Interviewer: The target is a bacterial ABM domain-containing protein: MPENLTVIAHLRAKPGQETALRDALTALVEPTLREPGCIAYDLHVAVDEAGSFHFHEVWRGPDEHAANLQRPHLRAFLAQADDLLDGDIHVNLLRRLAPVT

The starting design is an antibody Fv: VH: DVQLQESGPSLVKPSQTLSLTCSVTGDSIHSNLWSWIRKFPGNRLEYMGYVMYGGLSSYNPSLKSRISITRDTSKNQYYLDLNSVTTEDTATYYCANDVKGYWGQGTLVTVSA VL: DIVLTQSPATLSVTPGNSVSLSCRASQSVEKSLHWYQQKSHESPRLLIKYASTLESGIPSRFSGSGSGTDFTLSINSVETEDFGMYFCQQVYSMPATFGGGTKLEIK

Computed backbone of the complex, before any changes:
Amino acid sequence: MPENLTVIAHLRAKPGQETALRDALTALVEPTLREPGCIAYDLHVAVDEAGSFHFHEVWRGPDEHAANLQRPHLRAFLAQADDLLDGDIHVNLLRRLAPVT
Amino acid sequence: DVQLQESGPSLVKPSQTLSLTCSVTGDSIHSNLWSWIRKFPGNRLEYMGYVMYGGLSSYNPSLKSRISITRDTSKNQYYLDLNSVTTEDTATYYCANDVKGYWGQGTLVTVSA
Amino acid sequence: DIVLTQSPATLSVTPGNSVSLSCRASQSVEKSLHWYQQKSHESPRLLIKYASTLESGIPSRFSGSGSGTDFTLSINSVETEDFGMYFCQQVYSMPATFGGGTKLEIK
Repeated sequence: MPENLTVIAHLRAKPGQETALRDALTALVEPTLREPGCIAYDLHVAVDEAGSFHFHEVWRGPDEHAANLQRPHLRAFLAQADDLLDGDIHVNLLRRLAPVT
Repeated sequence: DVQLQESGPSLVKPSQTLSLTCSVTGDSIHSNLWSWIRKFPGNRLEYMGYVMYGGLSSYNPSLKSRISITRDTSKNQYYLDLNSVTTEDTATYYCANDVKGYWGQGTLVTVSA
Repeated sequence: DIVLTQSPATLSVTPGNSVSLSCRASQSVEKSLHWYQQKSHESPRLLIKYASTLESGIPSRFSGSGSGTDFTLSINSVETEDFGMYFCQQVYSMPATFGGGTKLEIK
């Protein structure tokens, strides 16, 4: 039986693009929460760095996570990502060990 | 202008590994989703898989034990490795950006003894 | 895997006439369906994304409709450069499967 997939993604804005990136990432939240298999999709900003953002995501499985990447809201973000992001998006795929449920 | 160009061997022997390179110019491969797709004789298209931001990869389950898609952002290239090929792997192989709709010109790879 | 069934397999049309191509999915893909054109010796060309959104640079004679399991690509007043293969692709679930294609040919 496949377990839930946890995803931690870190995104950093180019200098001067902090607000634009924040707005773009915030726009992903409601559409993503409506996707099949999305259990959690929480956006965070770093306490000490206004342009450093993290998503904490939980998905029923890797197929559901991958399907979201092809949705209009995500593709619209990816089409502008090169203008907003400083470097790569750093992603960790995780299996939750605790709490078990 | 963005261009995707496949390169690699046009002939591979059965049981060998098919290795292809997609060189991307005019855009960075950092933050997008970069795919390999093949077209068999008879016009059947098969989505093989992708590599994306963060180095994440996802593969067609039919290929999962034989396929690897990786990238090198410093060279702005991404790669296909398909292990243990048979004549059924003969196809035209395309690299593509699913988000922006860009495709390479395709490269025919023949698997033959 | 989600199976996409395209019909007809071949469609013969006189230039200037309008046509509709069908794609049916084995389960709902919502609006996560793309349409491609592929002419002889060319790479696939994205025409319609997410069922009905016309890709930039594609002539307005192309349009798409549908959701769920039944999708249609329409071409008003077919031009000679439109002949070739047309494929649908679902991007709802991995693997992002393609239909078997419709060949559009001159009557």

How does it sit?

Designer: The structures and binding outcomes here are all predictions, with no measurements behind them. Binder residues carry HC or LC for heavy or light chain, numbered sequentially along each; unprefixed residues are the target's.

In CDR-H2, HC Met52, HC Tyr53 and HC Leu56 cover a hydrophobic patch formed by helical Leu69 and Leu78, loop residue Ile89, and strand residues Val91 and Leu93. HC Val99 in CDR-H3 rests on the helix around Arg75, while the light chain meets the stretch from Gln70 to Arg75.

Interviewer: What does HC tyrosine 53 to isoleucine do?

Designer: It is predicted to bind more weakly than the parent, meaning the best design so far. The tyrosine lies against Leu78, Ile89 and Val91, whereas the isoleucine candidate has no reliable placement. Hydrophobicity alone seems insufficient without the ring's reach, so tyrosine stays.

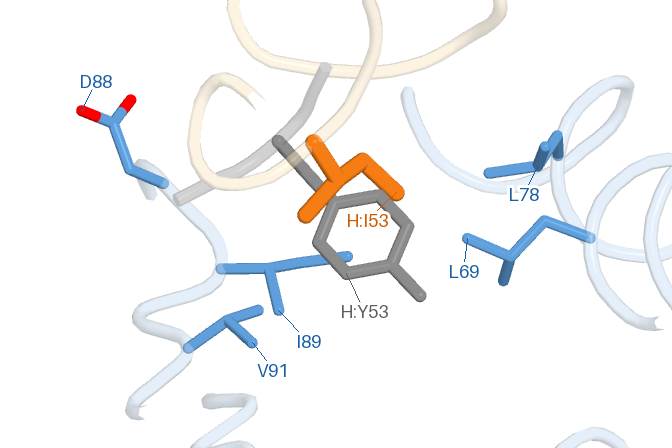
HC tyrosine 53 to isoleucine, with the old side chain gray, the new one orange, and target residues including Leu78, Ile89 and Val91 blue. In every panel, a dashed line is a polar contact in that particular model; the discussion ignores those that don't recur across predictions.

Interviewer: And HC serine 31 to tryptophan, in CDR-H1?

Designer: Predicted binding is about the same, and the parent stays. A hydrogen bond to Asp82 gives way to packing on Leu78 and Ile89. That gain may be cancelled elsewhere: HC Gly54 loses its backbone bond with Ile89, HC Leu56 leaves Val91, and framework HC Arg71 loses its salt bridge to Asp88.

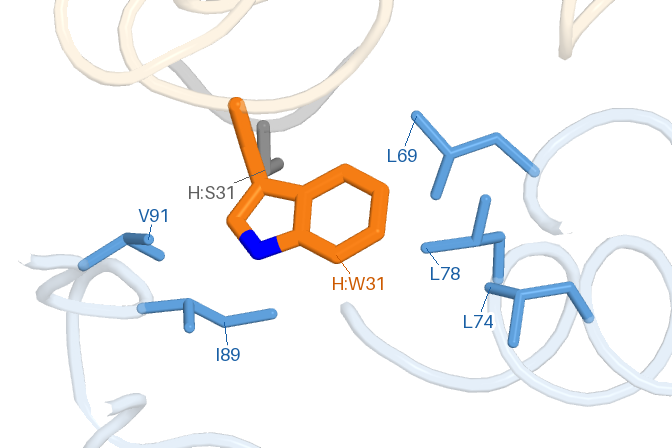
HC serine 31 to tryptophan near Leu78 and Ile89, with the parent overlaid on the new pose.

Interviewer: What about HC leucine 56 to glutamate with LC tyrosine 50 to tryptophan?

Designer: That candidate is predicted to bind far more weakly and is dropped. The leucine covers Val91 and Leu93, while the CDR-L2 tyrosine lies along Arg71, Pro72 and Arg75 and hydrogen-bonds to Arg75 and the Gln70 backbone. The new arrangement is uncertain. A charge on the hydrophobic strand could be costly, but so could the larger ring.

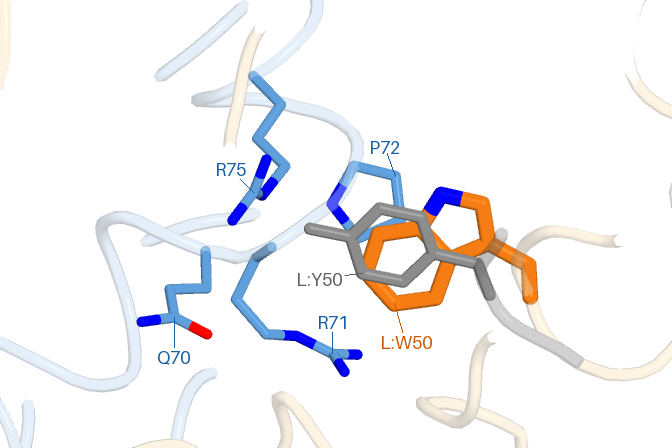
LC tyrosine 50 to tryptophan, overlaid on the parent's pose beside Gln70, Arg71, Pro72 and Arg75.

Interviewer: HC glycine 54 to histidine, together with HC leucine 56 to tryptophan?

Designer: Much weaker binding is predicted, so neither is kept. The glycine's backbone hydrogen-bonds to Asp88 and the Ile89 backbone, close to where the leucine meets the strand. With both enlarged, no dependable pose emerges. Crowding is plausible at either position.

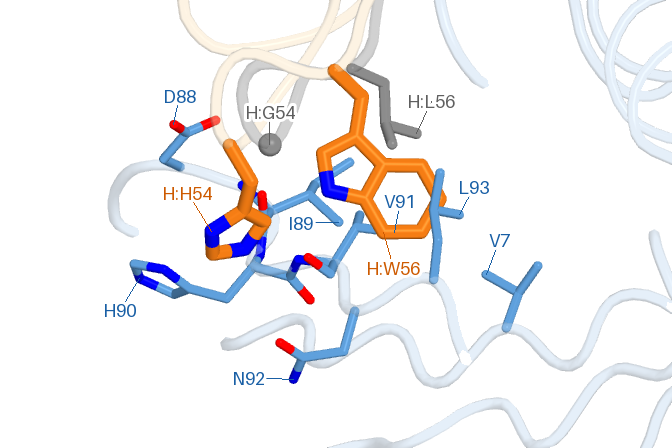
HC glycine 54 to histidine and leucine 56 to tryptophan, overlaid on the parent's pose along Asp88 to Leu93.

Interviewer: And HC glycine 54 to asparagine alone?

Designer: This too is predicted to bind far more weakly, and glycine stays. The candidate cannot be placed with confidence. I infer that the close backbone approach to Asp88 and Ile89 needs glycine's small size or conformational freedom.

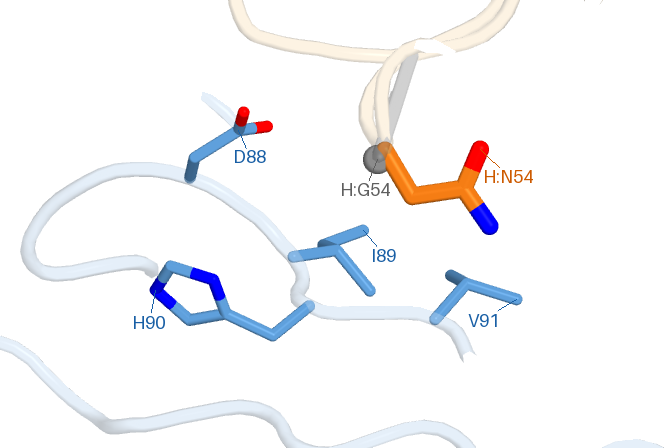
HC glycine 54 to asparagine, overlaid on the parent's pose near Asp88, Ile89, His90 and Val91.

Interviewer: How about HC tyrosine 53 to asparagine with LC glutamate 30 to serine?

Designer: The pair is predicted to bind much more weakly and is set aside. It removes the ring from the hydrophobic patch and the CDR-L1 salt bridge to the target's Arg71, leaving the pose unresolved. Any relief of repulsion between LC Glu30 and Glu35 apparently fails to compensate.

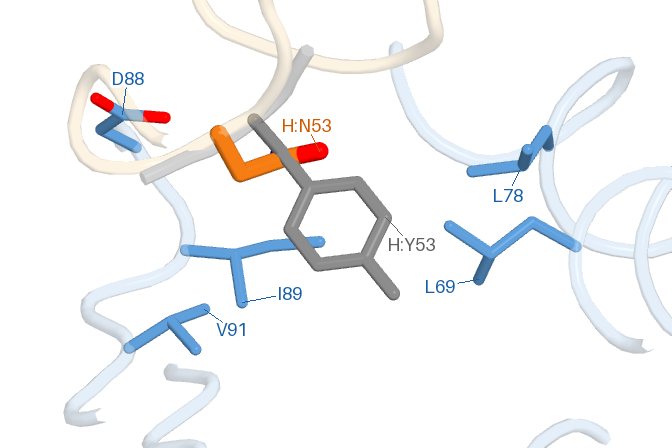
HC tyrosine 53 to asparagine, overlaid on the parent's pose by Leu78, Ile89 and Val91.

Interviewer: HC serine 28 to glycine, plus HC aspartate 98 to arginine?

Designer: Predicted binding is far weaker, so the parent stands. The serine has no steady contact, but the CDR-H3 aspartate bonds through its backbone to Arg75. The new contacts are unclear. Arginine might repel Arg75, or glycine might loosen CDR-H1.

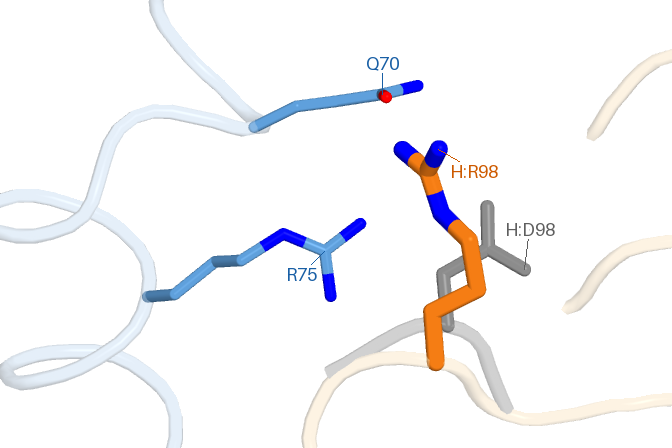
HC aspartate 98 to arginine, overlaid on the parent's pose next to Gln70 and Arg75.

Interviewer: What happens with HC serine 31 to alanine and HC tyrosine 53 to tryptophan?

Designer: It is predicted to bind about as tightly as the parent, which remains. Alanine gives up the Asp82 hydrogen bond and only grazes that area. Tryptophan keeps Leu78 and Ile89, trading Val91 for Leu74 and Phe77. Neighbors gain packing, but HC Asp98 and LC Tyr50 lose hydrogen bonds to Arg75. Another aromatic thus seems tolerable at HC position 53, at least in this pairing.

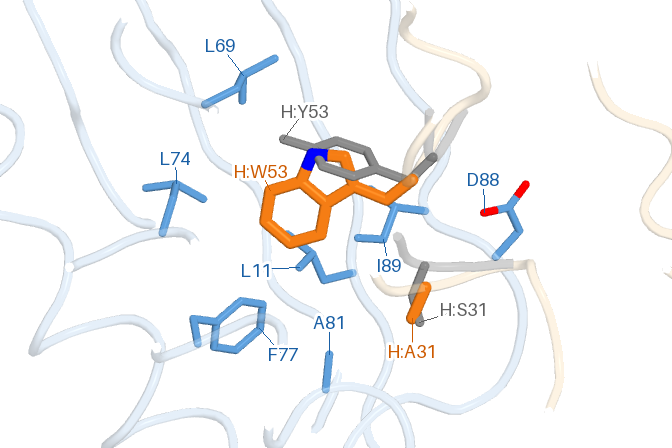
HC serine 31 to alanine and tyrosine 53 to tryptophan, with Leu74, Phe77, Ala81 and Ile89.

Interviewer: HC leucine 33 to arginine?

Designer: The prediction is much weaker binding, and leucine stays. This CDR-H1 residue only brushes Leu69 in the parent, yet arginine leaves no trustworthy pose. A long, charged side chain probably fits poorly beside the hydrophobic patch.

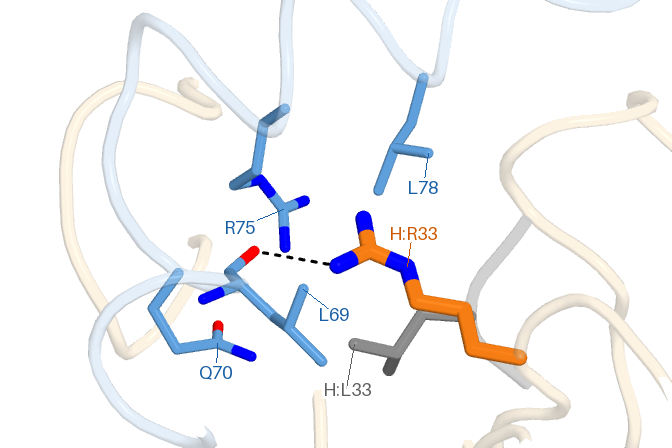
HC leucine 33 to arginine, with Leu69, Gln70, Arg75 and Leu78.

Interviewer: And HC tyrosine 53 to valine with HC glycine 54 to tyrosine?

Designer: Together they are predicted to bind far more weakly, and neither carries forward. No clear pose replaces the parent's ring packing and backbone bonds around Ile89. Moving the ring along by a residue sacrifices both features that the single mutations suggest matter.

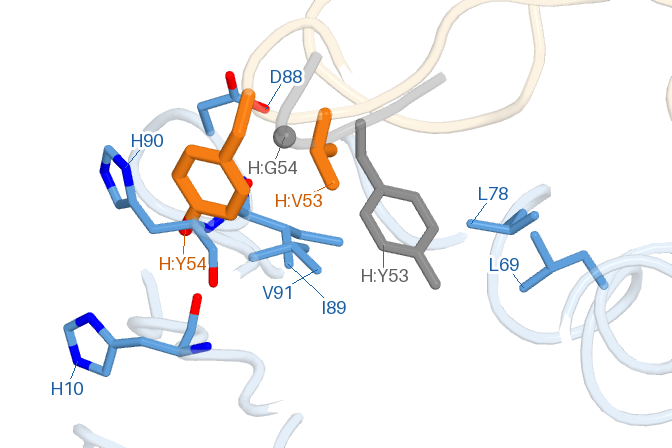
HC tyrosine 53 to valine and glycine 54 to tyrosine, overlaid on the parent's pose near Leu78, Asp88, Ile89 and Val91.

Interviewer: What about LC valine 91 to threonine, in CDR-L3?

Designer: This candidate is predicted to bind more tightly and becomes the parent. Valine presses against Gln70, whereas threonine lightly touches Gln70, Arg71 and Arg75, and HC Asp98 gains a salt bridge to Arg75. A similarly sized side chain bearing a hydroxyl may suit these polar surroundings better.

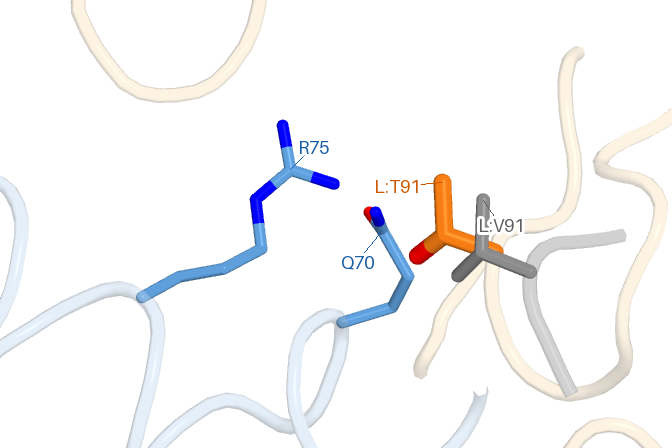
LC valine 91 to threonine, beside Gln70 and Arg75.

Interviewer: HC serine 31 to asparagine, with LC tyrosine 50 to phenylalanine?

Designer: Tighter binding is predicted, and both carry forward. In place of serine's bond to Asp82, asparagine nestles against Leu85, Asp88 and Ile89 and hydrogen-bonds to the backbone of Gly87 and Ile89. Phenylalanine covers Arg71, Pro72 and Arg75, where this parent's tyrosine packs only against Pro72. HC His30 gains a hydrogen bond to Asp88, although HC Asn32 leaves Leu78 and the HC Asp98 salt bridge goes. An amide seems well matched to exposed loop backbone, but either mutation could be responsible.

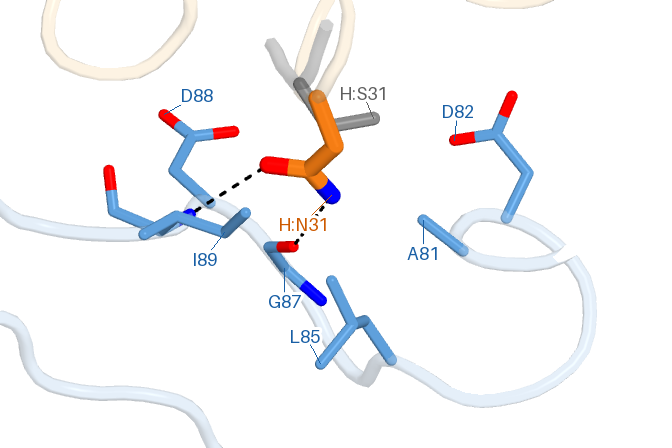
HC serine 31 to asparagine, with Asp82, Leu85, Gly87, Asp88 and Ile89.

Interviewer: How do HC methionine 52 to tyrosine and HC leucine 56 to isoleucine fare?

Designer: The candidate is predicted to bind more tightly, making it the new parent. Tyrosine keeps methionine's Leu69 contact and adds packing and a hydrogen bond to His65. Isoleucine covers Val91 and Leu93 as leucine does. HC Tyr50 and LC Met94 pick up Ala66, while HC Leu33 loses Leu78. Wider coverage of the helix may explain the pair's gain.

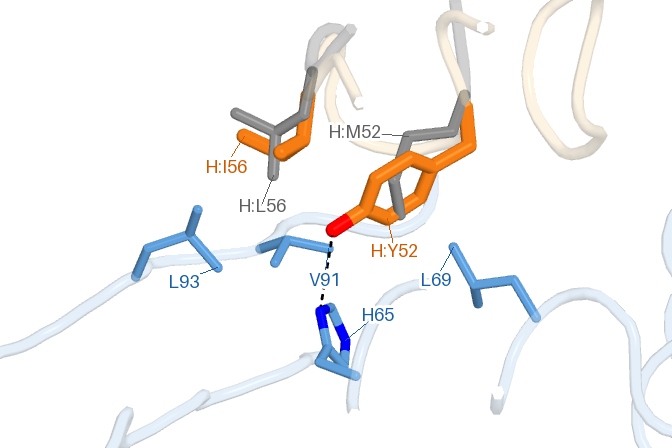
HC methionine 52 to tyrosine and leucine 56 to isoleucine, with His65, Leu69, Val91 and Leu93.

Interviewer: And HC tyrosine 50 to tryptophan, in CDR-H2?

Designer: Predicted binding tightens, so this mutation joins the parent. Tyrosine touches Leu69 and hydrogen-bonds to the Ala66 backbone. Tryptophan instead spreads across Ala66, Leu69 and Gln70, and HC Leu33 settles against Leu69 and Leu78. The broader packing appears to outweigh the lost bond.

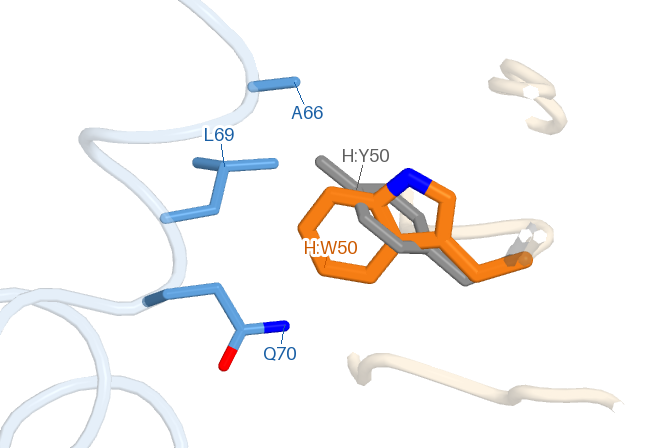
HC tyrosine 50 to tryptophan, beside Ala66, Leu69 and Gln70.

Interviewer: What about HC isoleucine 29 to lysine with LC lysine 31 to glutamate?

Designer: It is predicted to bind far more weakly and is discarded. Neither original residue contacts the target steadily, nor does the new glutamate. The new lysine reaches Asp82, and HC His30 loses its packing and hydrogen bond with Asp88. Yet other packing appears and HC Asp27 moves away from the like-charged Asp82, so contacts hardly explain so large a drop. Perhaps the isoleucine supports CDR-H1 from within.

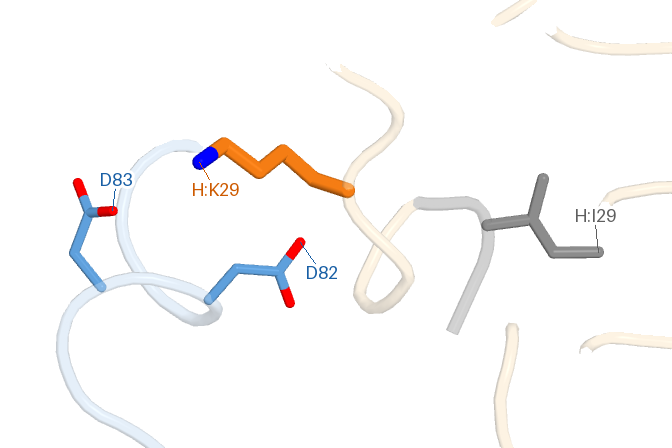
HC isoleucine 29 to lysine near Asp82 and Asp83, with the parent overlaid on the new pose.

Interviewer: And HC tyrosine 52 to methionine?

Designer: The reversal is predicted to bind more weakly, so tyrosine stays. Methionine keeps Leu69 and reaches Leu78 but abandons His65. HC Leu33 shifts from those leucines to Gln70, HC Ile56 trades Val91 for Leu69, and HC Asp98 regains its salt bridge. This isolates a contribution from the tyrosine, probably through packing, since its His65 hydrogen bond is already absent in this parent.

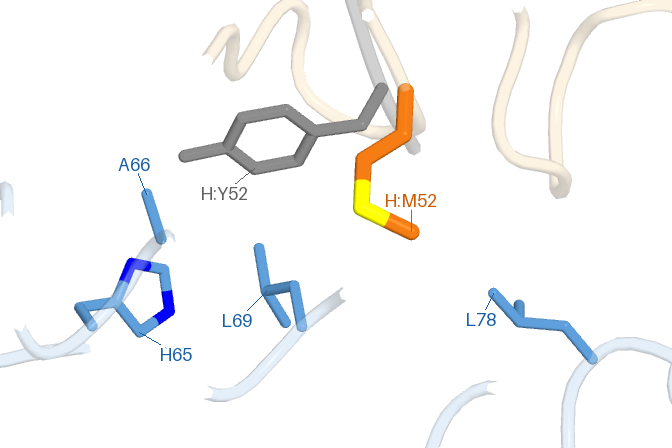
HC tyrosine 52 to methionine, with His65, Ala66, Leu69 and Leu78.

Interviewer: Which design comes out best overall?

Designer: The one combining HC Asn31, HC Trp50, HC Tyr52, HC Ile56, LC Phe50 and LC Thr91. It is predicted to bind far more tightly than the start, with a confidently modelled interface.

Its sequences are: VH: DVQLQESGPSLVKPSQTLSLTCSVTGDSIHNNLWSWIRKFPGNRLEYMGWVYYGGISSYNPSLKSRISITRDTSKNQYYLDLNSVTTEDTATYYCANDVKGYWGQGTLVTVSA VL: DIVLTQSPATLSVTPGNSVSLSCRASQSVEKSLHWYQQKSHESPRLLIKFASTLESGIPSRFSGSGSGTDFTLSINSVETEDFGMYFCQQTYSMPATFGGGTKLEIK

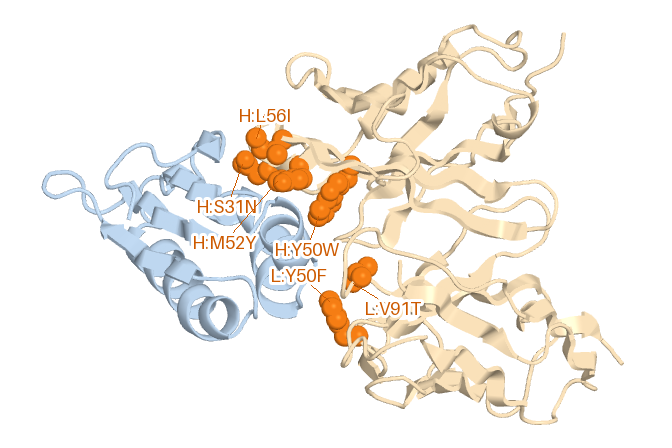
The whole final complex, with the target pale blue, the binder pale orange, and side chains that differ from the start as orange spheres.

Interviewer: So what does this target want from a binder?

Designer: The predictions favor an aromatic core: HC Trp50 and HC Tyr52 on the helix from His65 to Gln70, and HC Tyr53 across Leu69, Leu78, Ile89 and Val91. Aliphatic side chains complete it, with HC Leu33 on Leu69 and Leu78, HC Ile56 on the strand, and HC Val99 by Arg75, Leu78 and Ala79.

Around that core they favor polar partners, with HC His30 and HC Asn31 at the Gly87 to Ile89 loop, and HC Asp98 and a small LC Thr91 by Gln70. LC Phe50 lays a ring over Arg71, Pro72 and Arg75, though its benefit cannot be separated from that of HC Asn31.

They argue against losing the ring at HC position 52 or 53, enlarging HC Gly54, or putting arginine at HC position 33. More tentatively, since the evidence comes from paired mutations, they also discourage a negative charge at HC position 56 and a positive one at HC position 29 or 98.